Substitutions in a minibinder against a Myxococcota ferredoxin:thioredoxin reductase

The binder covered a surface of the reductase formed by helices and adjoining loops, where basic side chains lay among aromatic and aliphatic ones. All structures and changes in binding described here were computed, and none was confirmed by measurement.

Target sequence: MYFELGTPGGATLEIVGDEADETDEASEERGKRREKALGRVRKFVETYVAKGKYGLYPEAEVVENVIQGLTDNLVEHGRMYCPCAPVEESKTKGSAMVCPCVPHHADIARQGYCDCALFASRDFVAQEALKKRR

Starting binder, 78 residues: DEDDDEDDEEFYEDLLLQIKDNYEAYAKNEEGLEAALDFLDALKDLVKDGNDELAAKIDEFEKTVREKLKEFKKEKEQ

The two are predicted to dock like this:
Amino acid sequence: MYFELGTPGGATLEIVGDEADETDEASEERGKRREKALGRVRKFVETYVAKGKYGLYPEAEVVENVIQGLTDNLVEHGRMYCPCAPVEESKTKGSAMVCPCVPHHADIARQGYCDCALFASRDFVAQEALKKRR
Amino acid sequence: DEDDDEDDEEFYEDLLLQIKDNYEAYAKNEEGLEAALDFLDALKDLVKDGNDELAAKIDEFEKTVREKLKEFKKEKEQ
């Protein structure tokens, strides 16, 4: 598993053969599909937060990682399966861990944030902000 | 670019099917049903002005979820 394209100018020279088997148009289309999926995930998350019940987990890196995982699952499996659980388990009958996951209200009530660390109670966010003030 | 906006309607329809397909998991208890209601409420905002047919389907399913939630509340107050 790799992170793909190195630097913009440096990565173009050696791997042309594999990309030549795949048309430039097909490669760009796949990238556009992932960008659209990412926008859909972000829009859903923004819409849910806008309802005002919960905020985002107060560590932006964690939130971004969850959003990328949801996007990967959306592209690969057609649904926003929670990235903190195996997709095969999420597809199993009676085990539906799609975003927002079934226990997230209970998890937030219990610990202040859902298990995937995407959503958090407003009290939890405020408490974390106070910790950073000292 | 406008062609991509029609794909959003398919995505929203799939989100509704996602809840329906997983209804048994949501309907195990009050907390699960409340999660489903919050999901449906967010989905309604995503769909608004874009697809009246889908909005009506969301409202129909929301009623089903609310009726089930009333059953749990009734049992719990006993």
């Amino acid at each position: 598993m790799y992170f793909e394209l190195g630097t913009p100018g440096g990565a173009t020279l050696e791997i042309v053969g594999d990309e030549a088997d795949e048309t430039d148009e097909a490669s760009e289309e796949r990238g556009k599909r992932r960008e659209k999926a990412l926008g859909r995930v972000r829009k859903f998350v923004e819409t849910y937060v806008a309802k005002g019940k919960y905020g985002l987990y107060p560590e932006a890196e964690v939130v971004e990682n969850v959003i990328q995982g949801l996007t990967d699952n959306l592209v690969e499996h057609g649904r926003m399966y929670c990235p903190c659980a195996p997709v095969e388990e999420s597809k199993t009958k009676g085990s539906a861990m799609v975003c927002p996951c079934v226990p997230h209200h209970a998890d937030i009530a219990r610990q202040g944030y859902c298990d995937c660390a995407l959503f958090a109670s407003r009290d939890f966010v405020a408490q974390e902000a106070l910790k950073k003030r000292r | 670019d406008e062609d991509d906006d029609e794909d959003d309607e398919e995505f929203y329809e799939d989100l509704l099917l996602q809840i329906k397909d997983n209804y048994e998991a949501y309907a195990k208890n009050e907390e699960g049903l409340e999660a489903a209601l919050d999901f449906l409420d967010a989905l309604k905002d995503l769909v608004k002005d874009g697809n009246d047919e889908l909005a009506a389907k969301i409202d129909e399913f929301e009623k089903t979820v609310r009726e089930k939630l009333k059953e749990f509340k009734k049992e719990k107050e006993q």

At the outset, binder helix 1 ran past target Lys36, Arg40, Met80 and Arg79 to the loop bearing Val98 and Val102. Helix 2 lay against target Phe44, Tyr48, Lys51, Pro100 and His105. Each mutant was made from and compared with the current lead, initially this design.

With F11Y, Y12W and Y26I in helix 1, affinity was predicted to decrease. Binder Tyr11 kept target Arg40 and Leu74 but lost Met80, Trp12 newly reached Arg40 and Phe44, and Ile26 only grazed Val102, where tyrosine had rested. The added aromatic contacts evidently did not secure a net gain, and the starting design was retained.

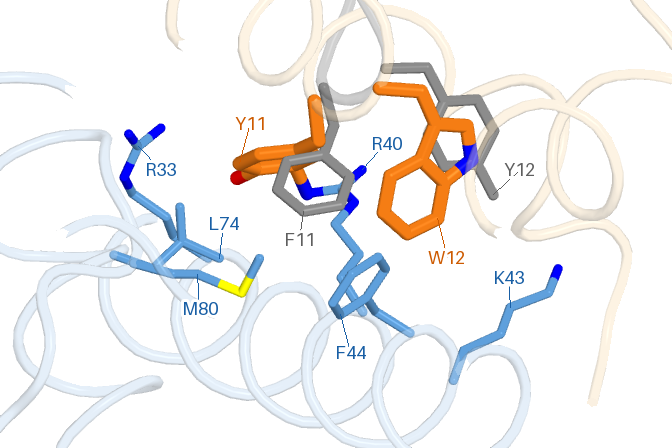
F11Y and Y12W near target Arg40, Phe44, Leu74 and Met80, with old side chains gray, new ones orange and target residues blue. Each close-up shows one of several predicted models, with close polar atoms joined by dashes; only those that persist from model to model count as bonds in the text.

F11W with G32M was a probable wash. Binder Trp11 held target Arg40 and Met80 but not Leu74, while Met32 extended farther than glycine to meet Val102 and His105. Salt bridges to target Lys51 and Lys53 disappeared, perhaps offsetting the new packing. Neither substitution was kept.

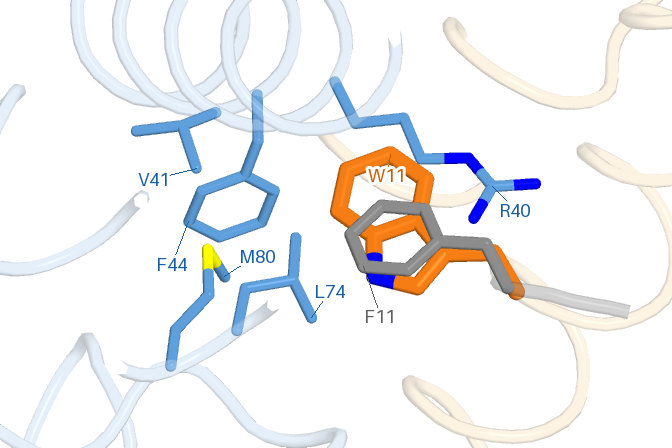
F11W near target Arg40, Leu74 and Met80.

The complex bearing A35F and F39L in helix 2 was likely no different in strength from that of the current lead. Binder Leu39 kept target Pro100 but exchanged Phe44 for Tyr48. Phe35 left target His105 for Tyr48, Pro100 and His104, so its ring may have compensated for the one removed. The pair was set aside.

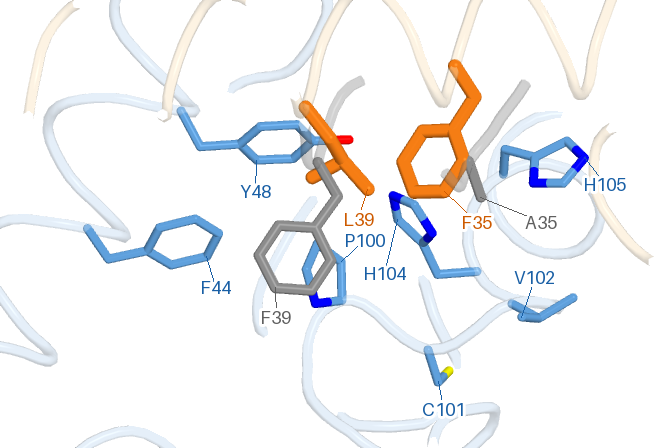
A35F and F39L near target Phe44, Tyr48, Pro100 and His104.

With F11E and D38V in place, the binder was predicted to match the current lead, which stood. Binder Glu11 traded nonpolar contacts with target Leu74 and Met80 for a salt bridge to Arg40. Val38 did the reverse, giving up polar bonds to target Lys53 and His105 while lying against Tyr48, Lys51 and Lys53. Arginine and lysine offer both a charged tip and a nonpolar stem, which may explain the tolerance.

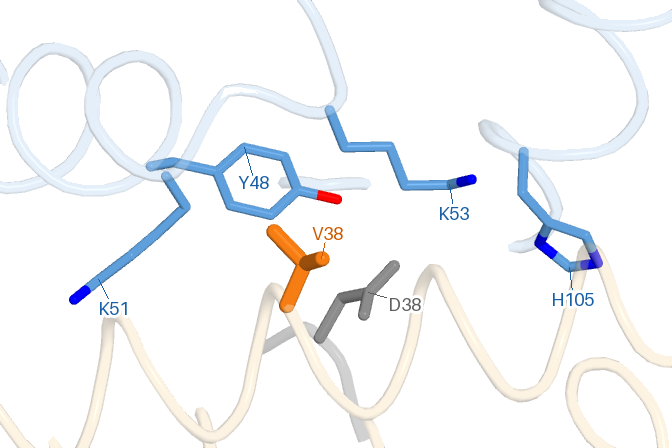
D38V near target Tyr48, Lys51, Lys53 and His105.

The expected effect of F11S with Y26K was strongly detrimental, and both were discarded. Binder Ser11 hydrogen-bonded to target Arg40 but lost Leu74 and Met80, and Lys26 abandoned Val102. Serine supplied neither phenylalanine's bulk nor glutamate's charge, a plausible cost that could not be separated from that of the lysine.

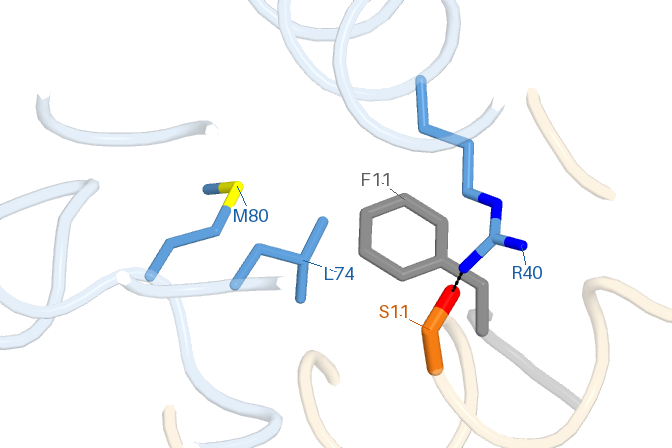
F11S near target Arg40, Leu74 and Met80.

On introduction of D7E and E31L, predicted affinity increased. Binder Asp7 had hardly reached the target, whereas the longer Glu7 formed a salt bridge with Arg40. Leu31 replaced a marginal glutamate contact with nonpolar packing against target Ala106. Either could have contributed, and this mutant became the current lead.

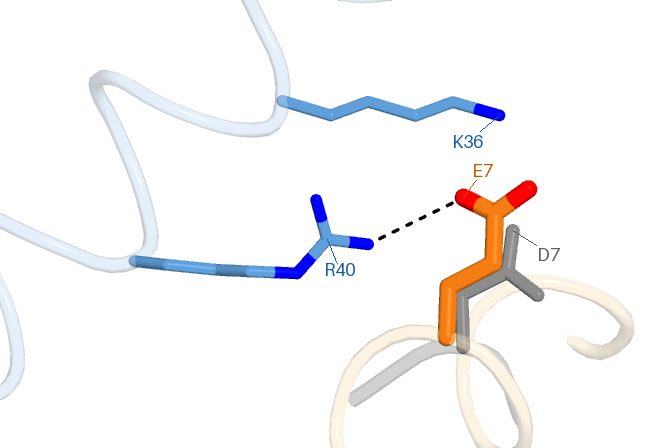
D7E near target Lys36 and Arg40.

L15F with L17Y probably left binding unchanged and was not adopted. Binder Phe15 added target Pro100 to the leucine's contacts with Phe44 and Met80, while residue 17 remained at the fringe of Arg79. Larger rings here appeared to fit without net benefit.

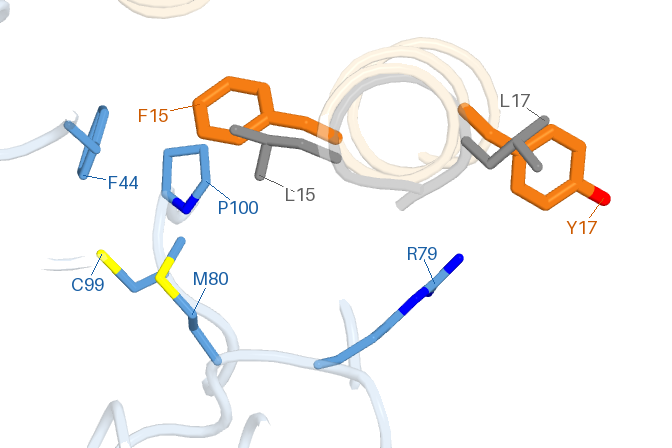
L15F and L17Y near target Phe44, Arg79, Met80 and Pro100.

The complex bearing F39A was likely looser, so the substitution was rejected. In the current lead, binder Phe39 lay among target Phe44, Tyr48, Pro100 and His104, of which alanine retained only Tyr48. Truncation presumably left this largely nonpolar hollow underfilled.

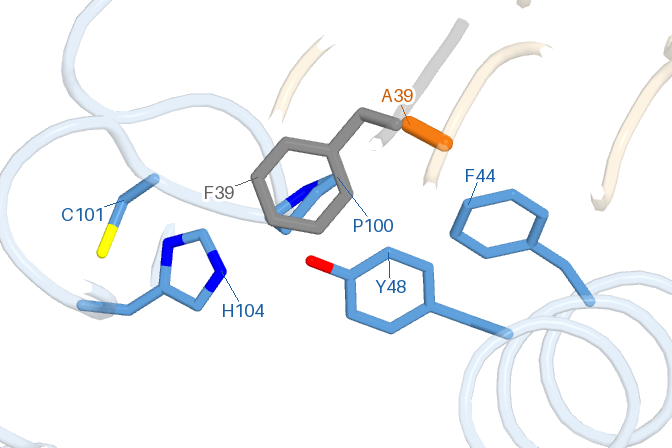
F39A near target Phe44, Tyr48, Pro100 and His104.

Carrying L17K and D21E, the binder appeared in the model to outbind the current lead, and replaced it. Binder Glu21 preserved the aspartate's salt bridge to target Arg79, and Lys17 was as peripheral as leucine had been. These contacts did not explain the gain, although elsewhere binder Asp14 acquired a salt bridge to Arg79 and Leu31 met His105.

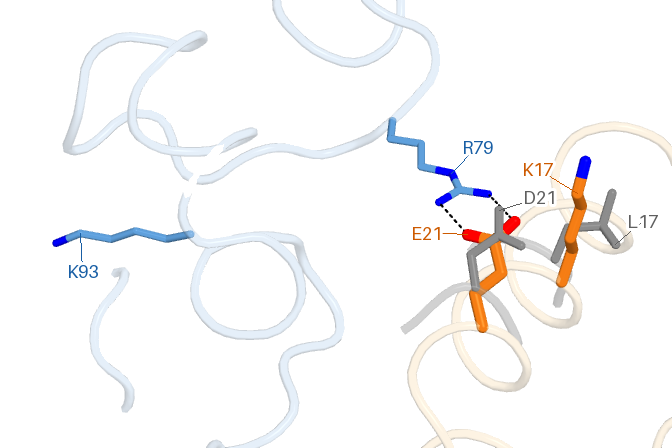
L17K and D21E near target Arg79 and Lys93.

For L46W, the predicted effect on affinity was severely detrimental. Binder Leu46 had nestled against Lys43, Phe44 and Thr47 on a target helix. Tryptophan lost Thr47, and distant contacts with target Cys99, Pro100 and Cys101 also lapsed, suggesting that the bulky indole disturbed the binder's seating. Leucine was retained.

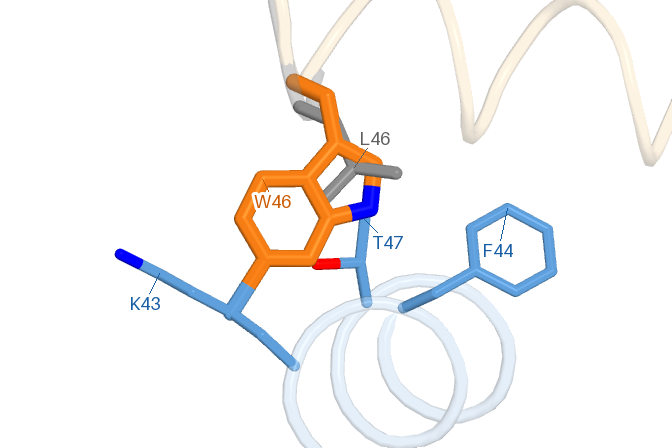
L46W near target Lys43, Phe44 and Thr47.

With Y26M, A35T and A55V, affinity was expected to rise. Binder Met26 lay against target His105 instead of the Pro100–Val102 stretch. Thr35 kept alanine's contact with His105 and added hydrogen bonds to target Lys53 and Tyr54, as suits a small hydroxyl side chain at a polar edge. Residue 55, in helix 3, made no lasting target contact in either form. All three entered the current lead, their separate contributions unresolved.

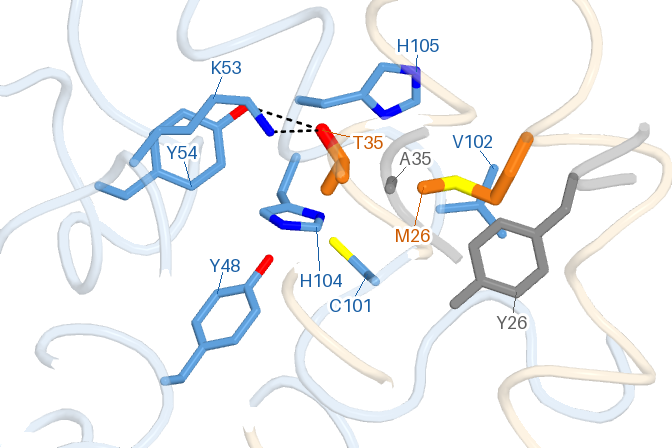
A35T and Y26M near target Lys53, Tyr54, Val102 and His105.

D4Y, Q18F and T35K together gave a probable large impairment. Binder Tyr4 lost the salt bridge to target Lys36, and Phe18 could not reproduce glutamine's hydrogen bonds to the backbone of Val98 and Cys99. Lys35 left target Lys53 and Tyr54 for the Pro100–Val102 stretch, and the binder shifted on the target. No single cause was identifiable, and none of the three was kept.

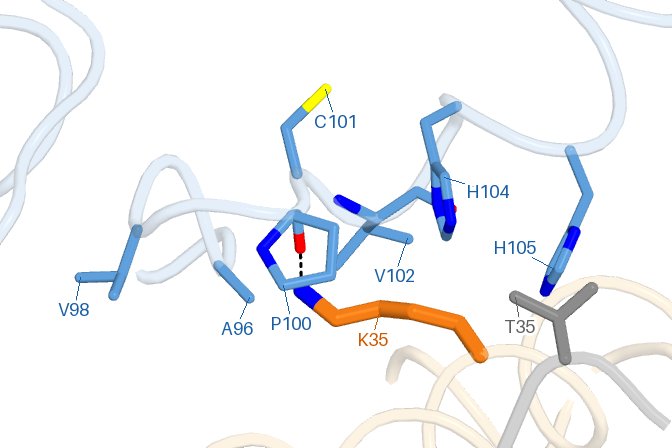
T35K near target Pro100, Cys101 and Val102.

The complex bearing Q18V alone was likely weaker than that of the current lead, which was retained. Binder Val18 still touched target Ser95 and Val98 but made no hydrogen bonds to the Val98 and Cys99 backbone. This implied that the glutamine amide mattered beyond simply filling space.

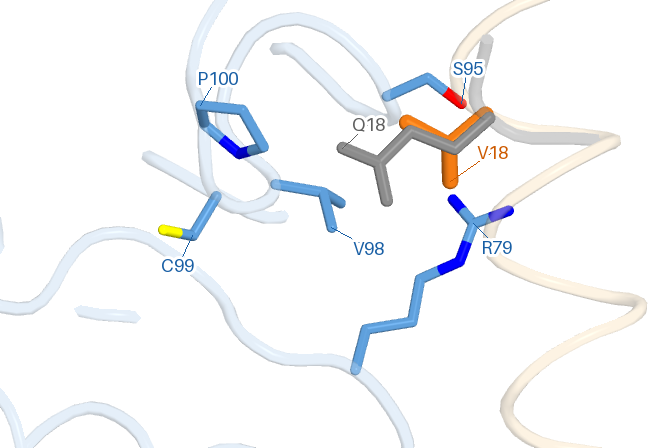
Q18V near target Ser95, Val98 and Cys99.

With D14E and F39A, the binder was predicted to fall far short of the current lead, and the pair was dropped. Binder Glu14 preserved the salt bridge to target Arg79, whereas Ala39 lost Phe44 and scarcely reached Pro100. The earlier single mutant pointed to F39A as a likely cause, though a contribution from D14E was not excluded.

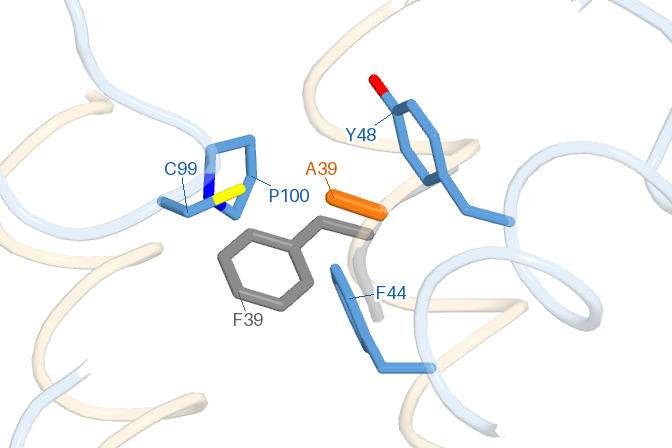
F39A near target Phe44, Tyr48 and Pro100.

The computed effect of D41A was beneficial, and this mutant became the current lead. Binder Asp41 had rested against target Lys51 without a salt bridge, and alanine made only glancing contact. No new interaction accounted for the gain. Alanine's greater helix propensity, or removal of a charge from an acidic stretch of the binder, may have helped.

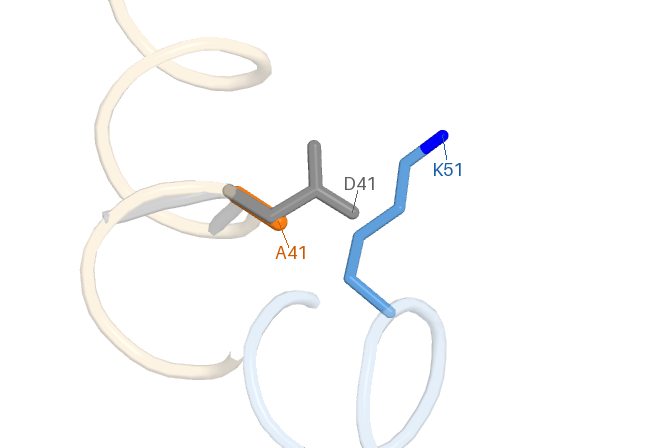
D41A near target Lys51.

On substitution of D14Q and A42S, affinity was expected to stay put, and neither was adopted. Binder Gln14 gave up the salt bridge to target Arg79, while Ser42 sat against Thr47 and Tyr48 as alanine had. That salt bridge therefore seemed dispensable in this setting.

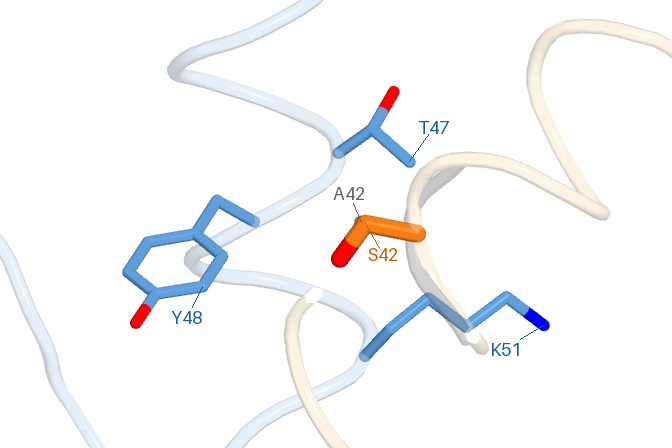
A42S near target Thr47 and Tyr48.

T35F brought a probable steep loss of affinity and was rejected. Binder Phe35 contacted target Tyr48, Pro100, His104 and His105 but forfeited threonine's hydrogen bond to Lys53, and binder Gln18 and Met26 also lost contacts. Phenylalanine had been tolerated here when it replaced alanine alongside Leu39. It may now have crowded binder Phe39, besides displacing a useful hydroxyl.

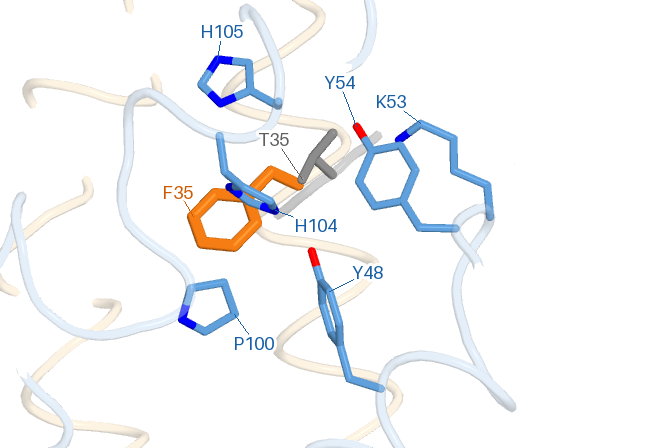
T35F near target Tyr48, Lys53, Pro100 and His105.

The best design overall was thus the D41A mutant, which carried D7E, L17K, D21E, Y26M, E31L, A35T, D41A and A55V. Its interface was modelled with confidence, and it was predicted to bind far better than the starting design.

Final sequence: DEDDDEEDEEFYEDLLKQIKENYEAMAKNELGLETALDFLAALKDLVKDGNDELVAKIDEFEKTVREKLKEFKKEKEQ

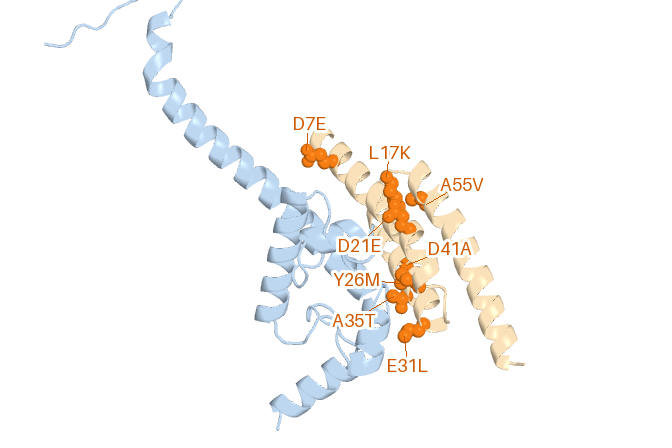
The final complex, with the target pale blue, the binder pale orange and side chains that differ from the start as orange spheres.

The predictions favored a nonpolar center, with binder Phe39 against target Phe44 and Pro100, and Leu46 against Lys43, Phe44 and Thr47. Beside it, they favored glutamine at binder position 18 to bond with the target loop backbone, and threonine at 35 to bond with Lys53. These positions had the clearest support from single substitutions, along with alanine in place of aspartate at 41.

Around this center, the favored design placed acidic residues at binder positions 4, 7, 8, 38 and 45 opposite target Lys36, Arg40, Lys53 and Lys51, Glu21 and Asn22 against Ser95, and Met26 and Leu31 against His105. Their individual worth was not established, and binder positions 11, 14, 15, 38 and 42 tolerated alternatives in combined mutants. The predictions argued against shrinking residue 39 to alanine, putting tryptophan at 46, removing the amide at 18, or placing phenylalanine at 35 beside Phe39.